The target was a GNAT family N-acetyltransferase from Kribbella.

Target sequence: MTTPSTTPSTTPSTTPPTTPTVTLRPMTVTEFEAWKHRNAESFAAGMGPARGLGPEEAIEVAHREVDKLLPDGRDTDQHVIWTACDGDEPVGSLWITTKPRIPFVYGLEVDEQHRGKGYGRSIMLAGEEKCRRLGHRYLDLNVFGNNTTAINLYRSLGYTVTSQQMRKVL

Starting minibinder: MLEIFIRYKMLETDKFVFYVDVYAYVENKTATVILSLYFEDEEGEEFLDSSQVEIEDFEDSDIEDFEDYAKMLFYNYFTGKNI

Folding the sequences together gives this model.
Amino acid sequence: MTTPSTTPSTTPSTTPPTTPTVTLRPMTVTEFEAWKHRNAESFAAGMGPARGLGPEEAIEVAHREVDKLLPDGRDTDQHVIWTACDGDEPVGSLWITTKPRIPFVYGLEVDEQHRGKGYGRSIMLAGEEKCRRLGHRYLDLNVFGNNTTAINLYRSLGYTVTSQQMRKVL
Amino acid sequence: MLEIFIRYKMLETDKFVFYVDVYAYVENKTATVILSLYFEDEEGEEFLDSSQVEIEDFEDSDIEDFEDYAKMLFYNYFTGKNI
């Protein structure tokens, strides 16, 4: 029924909302290497076999493309890559570029075992606060129209559409 | 009205290339920047996806960001890193 997350009781309660508190910290070297590998694998899987590359070539190309975006790895200027934690437990990651005049969310992940518990919202709120403290007044992102979960999250956080591509099957 | 068109080569191998075309036009100091991702191989060119960015109070220095927007479309098309 509910999500359950938190309020099984039938008695009224002063319990606060069930959005978990997370903190953002720089990734460790091990976390960054795993994160980067997952990103390269995702990129290779989307691009490679249907485009005439064998699996080894596809992953090699993918690593080169990620290295171009992040030439100094987790210390790359104008790219901020955090591990999101609930207490001491990593639950996801957030990648924001500050290279354009308005910062842009490159990626938001909630680790599979932690999905469905409000962590995506918590991570975005924490990232927004980081950007606010840096003096930014806006934060932009792009989301594909078939990603209903992400669209619902961003709308709930007060993001508004600045532009939209729409398609109708005829 | 100011119009800008740039084609960025995102990734090229001996078998194929990915391009992002950036078309921007400025109206009332707001730039509408339309990005279109293409794949091209021996069989021809295929449109894959597009996105749009609006830049308020557009300045010529904002053109320096166009390649970053192109990279964002290209990378995110394949990785799907939003929840």

All structures and effects described here were predicted by computation, and no binding measurements were involved.

## Round 1: strands and helix

From what the model said, E3→K + D49→S + F78→M likely enhanced binding. On the binder's helix, F78 had packed against target F43, G46 and M47, and methionine kept F43 and M47. A flexible chain may have fitted this greasy patch better than a ring. The two strand mutations, at positions with little or no contact, removed negative charge and could also have contributed. All three were carried forward.

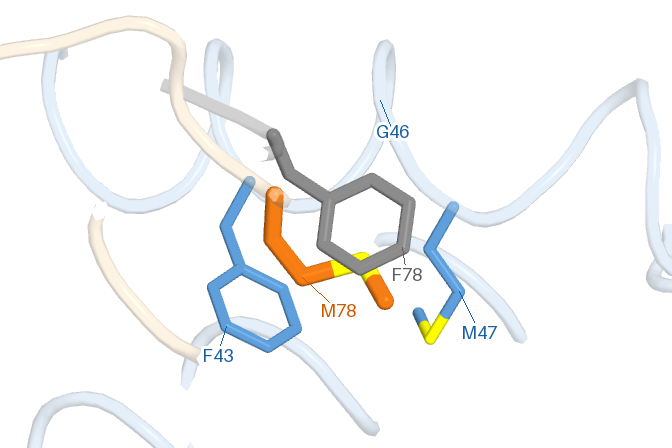
F78→M beside target F43, G46 and M47, with the old side chain gray, the new one orange and target residues blue. Dashes in these pictures mark polar contacts in a single prediction; the text follows the consensus of the predictions, so the two can differ.

## Round 2: positions 74 and 75

Two changes were made to the helix, F74→Q + Y75→F, and the predicted outcome for binding was an improvement. Q74 stayed against target F43 and added a hydrogen bond to target E65. F75 gave up tyrosine's hydrogen bond to target N39 but packed against N39, F43, L69, W95 and Y106. Such largely nonpolar surroundings plausibly suited a ring without a hydroxyl. Binder L11 also reached F43. Both mutations were kept.

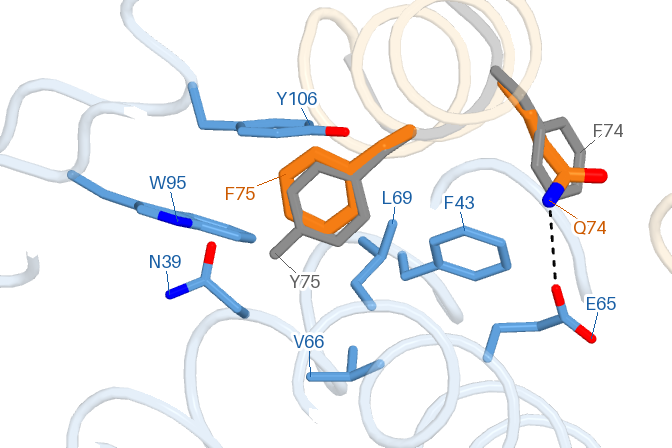
F74→Q + Y75→F among target N39, F43, E65, L69, W95 and Y106.

## Round 3: positions 72 and 82

In mutant M72→L + N82→H, predicted binding was greatly diminished. Binder M72 had rested on target F104 and Y106, while N82, in the terminal loop, had only grazed target S42, A45 and G46. The variant could not be placed reliably, leaving the cause unclear.

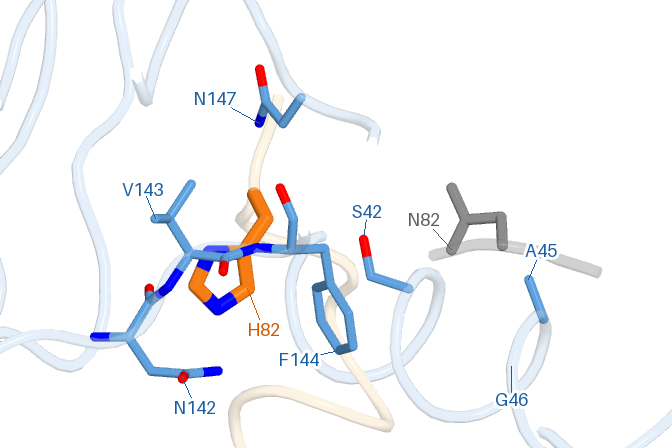
N82→H overlaid on the earlier pose, near target S42, G46 and N142.

## Round 4: positions 75 and 82

Carrying F75→M + N82→Q, the modelled complex appeared far less stable than the best design so far. No dependable binding arrangement emerged. Methionine may have filled the space among target F43, W95 and Y106 less well than a flat ring, although the loop mutation could also have been responsible.

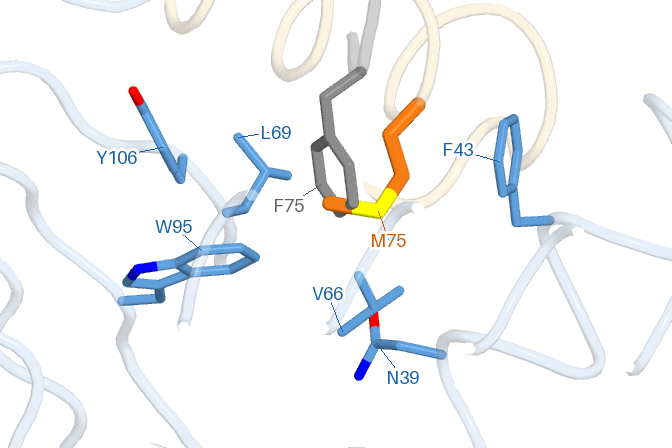
F75→M among target F43, L69, W95 and Y106.

## Round 5: positions 56 and 77

According to the model, E56→Y + Y77→Q likely diminished binding sharply. Binder E56, on the fourth strand, had hydrogen-bonded through its backbone to target R101, and helix residue Y77 had brushed target R51 and F144. A backbone bond need not depend on the side chain, so these contacts did not explain why the variant lacked a credible pose.

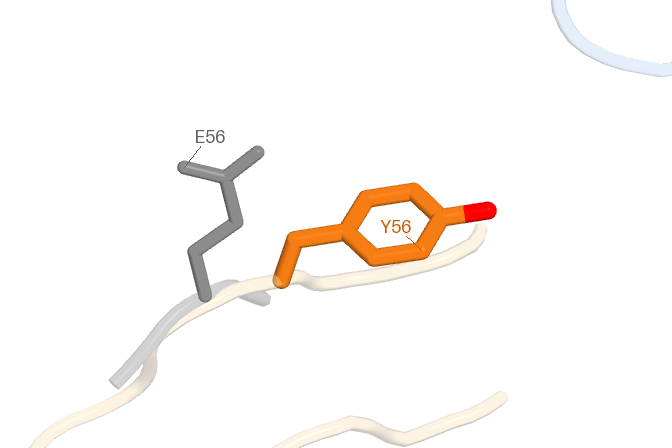
E56→Y overlaid on the earlier pose, with no target residue close enough to draw.

## Round 6: positions 75 and 78

The binder received F75→W + M78→Q, and predicted binding declined. W75 kept all the phenylalanine's partners and added target V66, but polar Q78 lost target M47. Binder Q74 also lost target F43 and E65. The larger ring may have displaced its neighbour, or glutamine may have suited the greasy patch poorly.

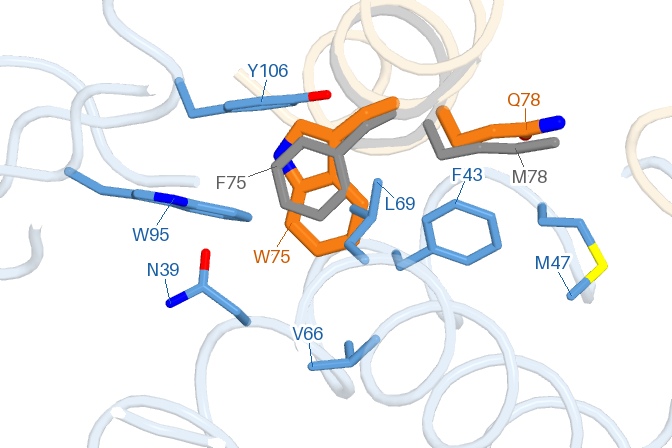
F75→W + M78→Q beside target F43, M47, V66 and W95.

## Round 7: positions 52 and 81

With Q52→N + K81→W, binding was predicted to weaken. Strand residue 52 still lay against target S163. In the terminal loop, K81 had skimmed target G46 and F144, whereas tryptophan packed against target G107 and L108. Binder N76 meanwhile left target F104. New packing evidently did not guarantee a better design.

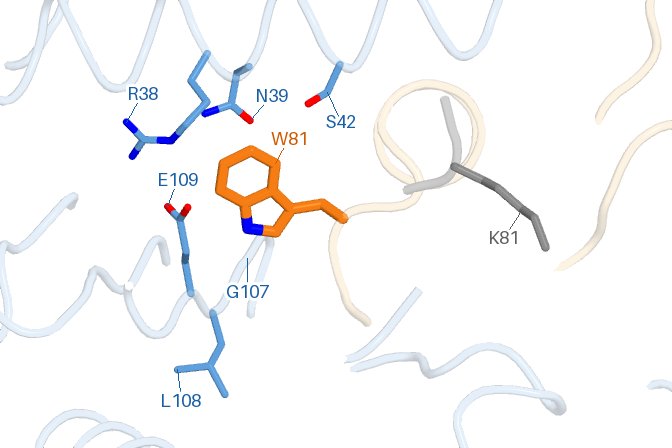
K81→W near target G107, L108 and E109, with the old binder overlaid on the new pose.

## Round 8: positions 55, 56 and 77

With I55→E + E56→F + Y77→L, the predicted complex looked much less stable than the best design so far. Binder I55 had only just reached target R101, and the variant found no convincing placement. As in round 5, an aromatic had replaced E56 and Y77 had been removed, so their effects could not be separated.

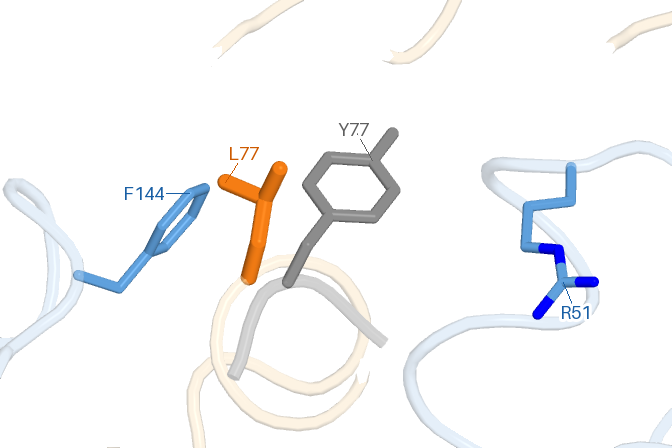
Y77→L near target R51 and F144.

## Round 9: positions 48 and 76

The model suggested that L48→V + N76→L likely diminished binding. Strand residue 48 remained at the fringe of target R51, and helix residue 76 still packed on target F104. Polar contacts even appeared elsewhere, including a salt bridge from binder K81 to target E109. The contacts did not account for the decline.

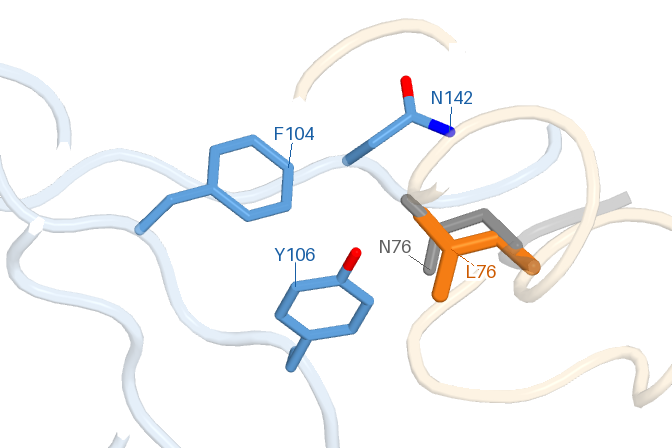
N76→L near target F104, Y106 and N142.

## Round 10: positions 69 and 78

The helix was given Y69→F + M78→F, and the predicted result was a steep decline in binding. Binder residue 69 still met target P100, and residue 78 still met target F43 and M47. However, binder F75 lost target Y106, N76 lost target F104, and K15 lost its hydrogen bond to the target G52 backbone. Restoring the ring at 78, or removing the hydroxyl at 69, may have shifted the helix. New salt bridges to target R101 and E109 did not compensate.

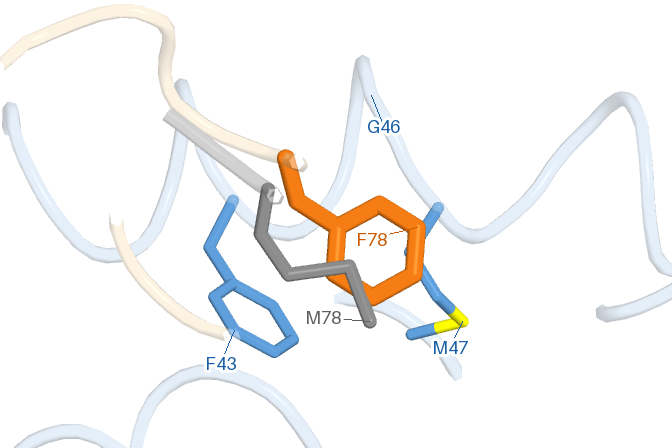
M78→F beside target F43, G46 and M47.

## Round 11: positions 65, 78 and 82

Mutant D65→E + M78→L + N82→Q showed much weaker predicted binding. Binder D65 had sat against target P100, and M78 against target F43 and M47. Each replacement preserved the general chemistry, yet no reliable pose remained, which suggested that length or shape mattered somewhere among the three.

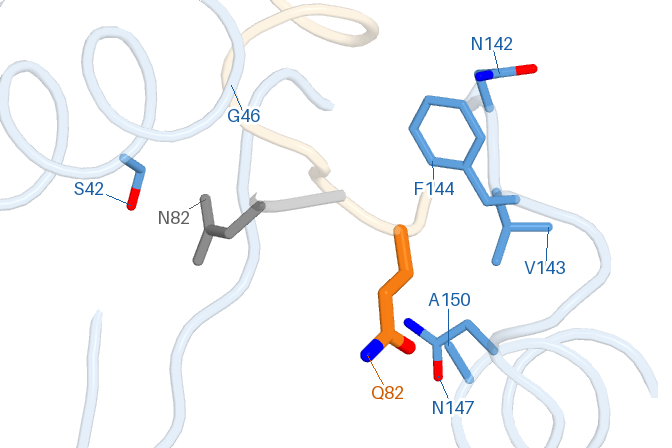
N82→Q overlaid on the earlier pose, near target S42, N142 and N147.

## Round 12: positions 18, 69 and 78

Carrying F18→H + Y69→L + M78→L, the computed complex appeared far less stable than the best design so far. Binder F18, on the second strand, had packed on target M47, but the more polar histidine made no lasting contact. L78 also lost M47, keeping only target F43, while the binder's new L69 stayed on target P100. Uncovering M47 from two sides was a plausible cause.

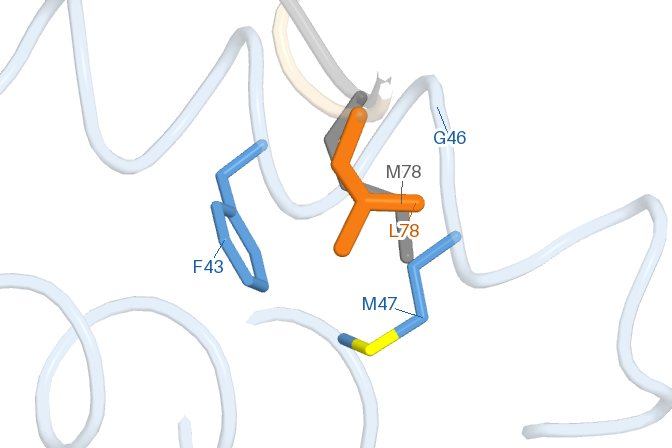
M78→L beside target F43, G46 and M47.

## Round 13: positions 46 and 78

From what the model said, E46→Q + M78→Y likely diminished binding greatly. Binder E46, on the fourth strand, had formed a salt bridge with target R51, which neutral glutamine could not reproduce. Tyrosine brought bulk and a hydroxyl to the nonpolar site at 78. Either might explain the absence of a trustworthy pose.

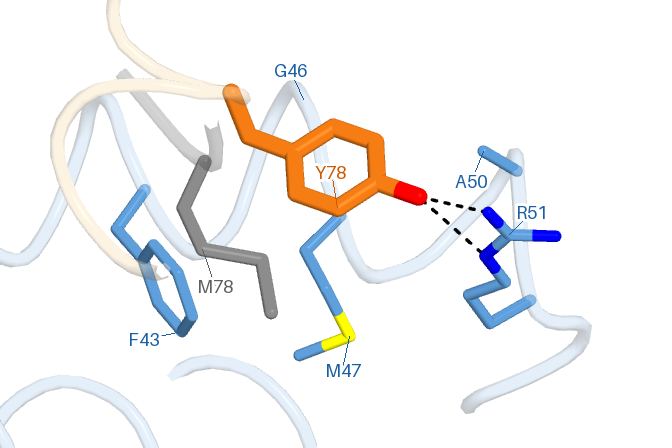
M78→Y near target F43, M47 and R51.

## Round 14: positions 16 and 82

The changes F16→K + N82→H brought a large decline in predicted binding. On the second strand, binder F16 had packed against target R51 and L53. Lysine touched R51 and G52 instead, placing a positive charge beside an arginine, probably a poor match. H82 made no stable contact, and binder L11 lost target F43.

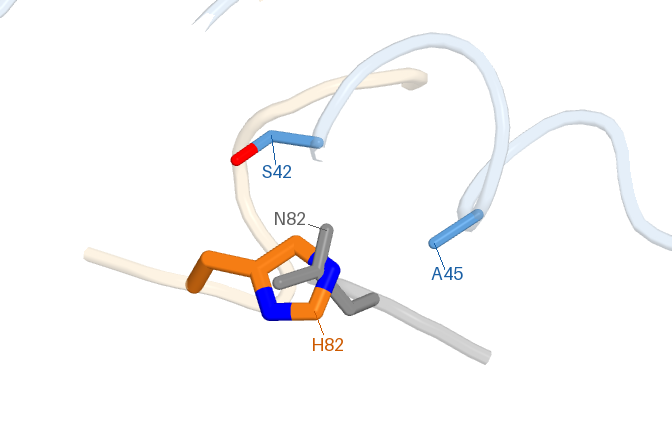
N82→H near target S42 and A45, with the old binder overlaid on the new pose.

## Round 15: positions 10 and 72

In mutant M10→L + M72→V, predicted binding was enhanced. Strand residue 10 still only grazed target E65 and K68, and V72 retained target F104 and Y106. Binder Q52 gained hydrogen bonds to target T162, and D68 gained packing on target P100, although some contacts disappeared, including the bond from Q74 to target E65. Compact valine may have let the helix settle differently, but neither mutation was tested alone. Both were carried forward.

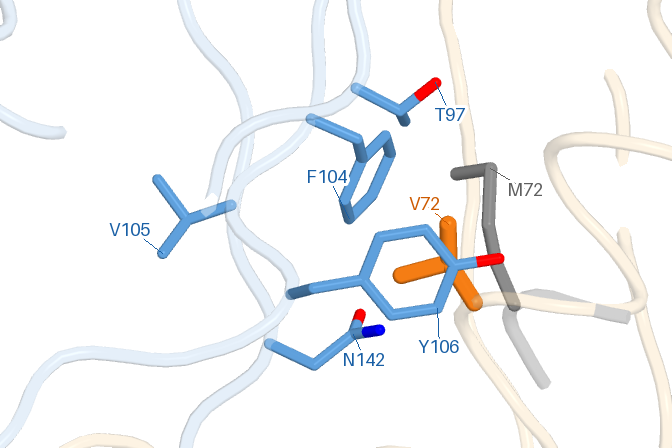
M72→V beside target F104, V105 and Y106.

## Round 16: positions 10, 16 and 62

With L10→T + F16→L + D62→E, the modelled complex seemed much less stable than the best design so far. T10 remained peripheral, L16 kept target R51 and L53, and helix residue E62 kept the salt bridge to target R101. However, binder E46 lost its salt bridge to R51, and Y69 lost target I102. The ring at 16 may have helped hold R51 in place.

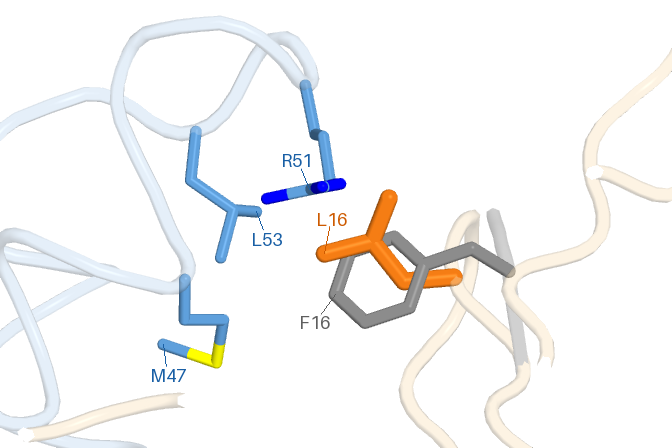
F16→L beside target M47, R51 and L53.

## Round 17: positions 68 and 78

The model indicated that D68→L + M78→G likely weakened binding severely. Binder D68 had packed on target K99 and P100 and formed a salt bridge with K99. Leucine removed that charge, while glycine removed the side chain covering target F43 and M47 and probably loosened the helix. The variant could not be positioned with confidence.

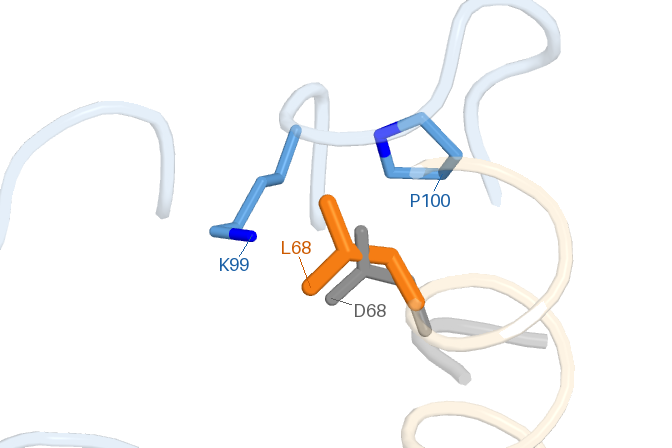
D68→L overlaid on the earlier pose, near target K99 and P100.

## What the target wanted

The best design came from round 15 and carried E3→K + M10→L + D49→S + M72→V + F74→Q + Y75→F + F78→M. Its predicted binding was far better than that of the start, with a confidently modelled interface.

Final sequence: MLKIFIRYKLLETDKFVFYVDVYAYVENKTATVILSLYFEDEEGEEFLSSSQVEIEDFEDSDIEDFEDYAKVLQFNYMTGKNI

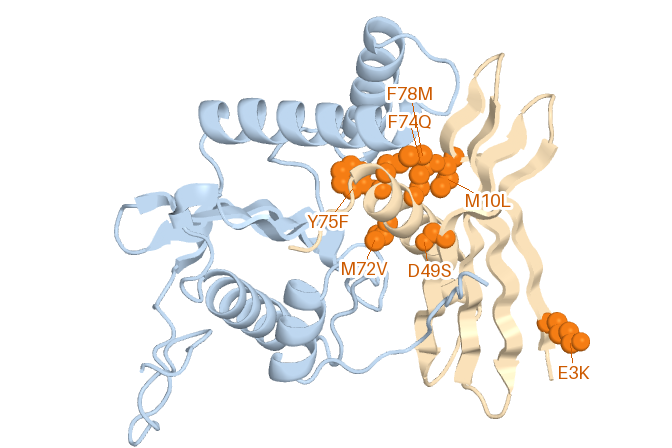
The final complex, with the target pale blue, the binder pale orange and side chains that differ from the start as orange spheres.

Because mutations always came in groups, preferences at single positions remained inferences. The predictions favored a nonpolar helix face: phenylalanine at binder position 75 among target F43, L69, W95 and Y106, methionine at 78 against F43 and M47, and valine at 72 against F104 and Y106. On the strands, they favored leucine at 11 beside target F43 and V61, and phenylalanines at 16 and 18 over target M47, R51 and L53.

Around this core, the predictions favored acids facing the target's basic residues: binder E46 with R51, E56 with R137, D62 with R101, and D68 with K99. They also supported keeping binder Q52, N76 and N82, which in the final model hydrogen-bonded to target T162, Y106 and N142, along with Y69 against the target's P100–I102 loop.

The changes to avoid, on these predictions, were removing those acids, replacing the rings at 16, 18 or 75, and substituting M78 or N82. Added bulk or extra salt bridges did not rescue designs that had lost packing elsewhere.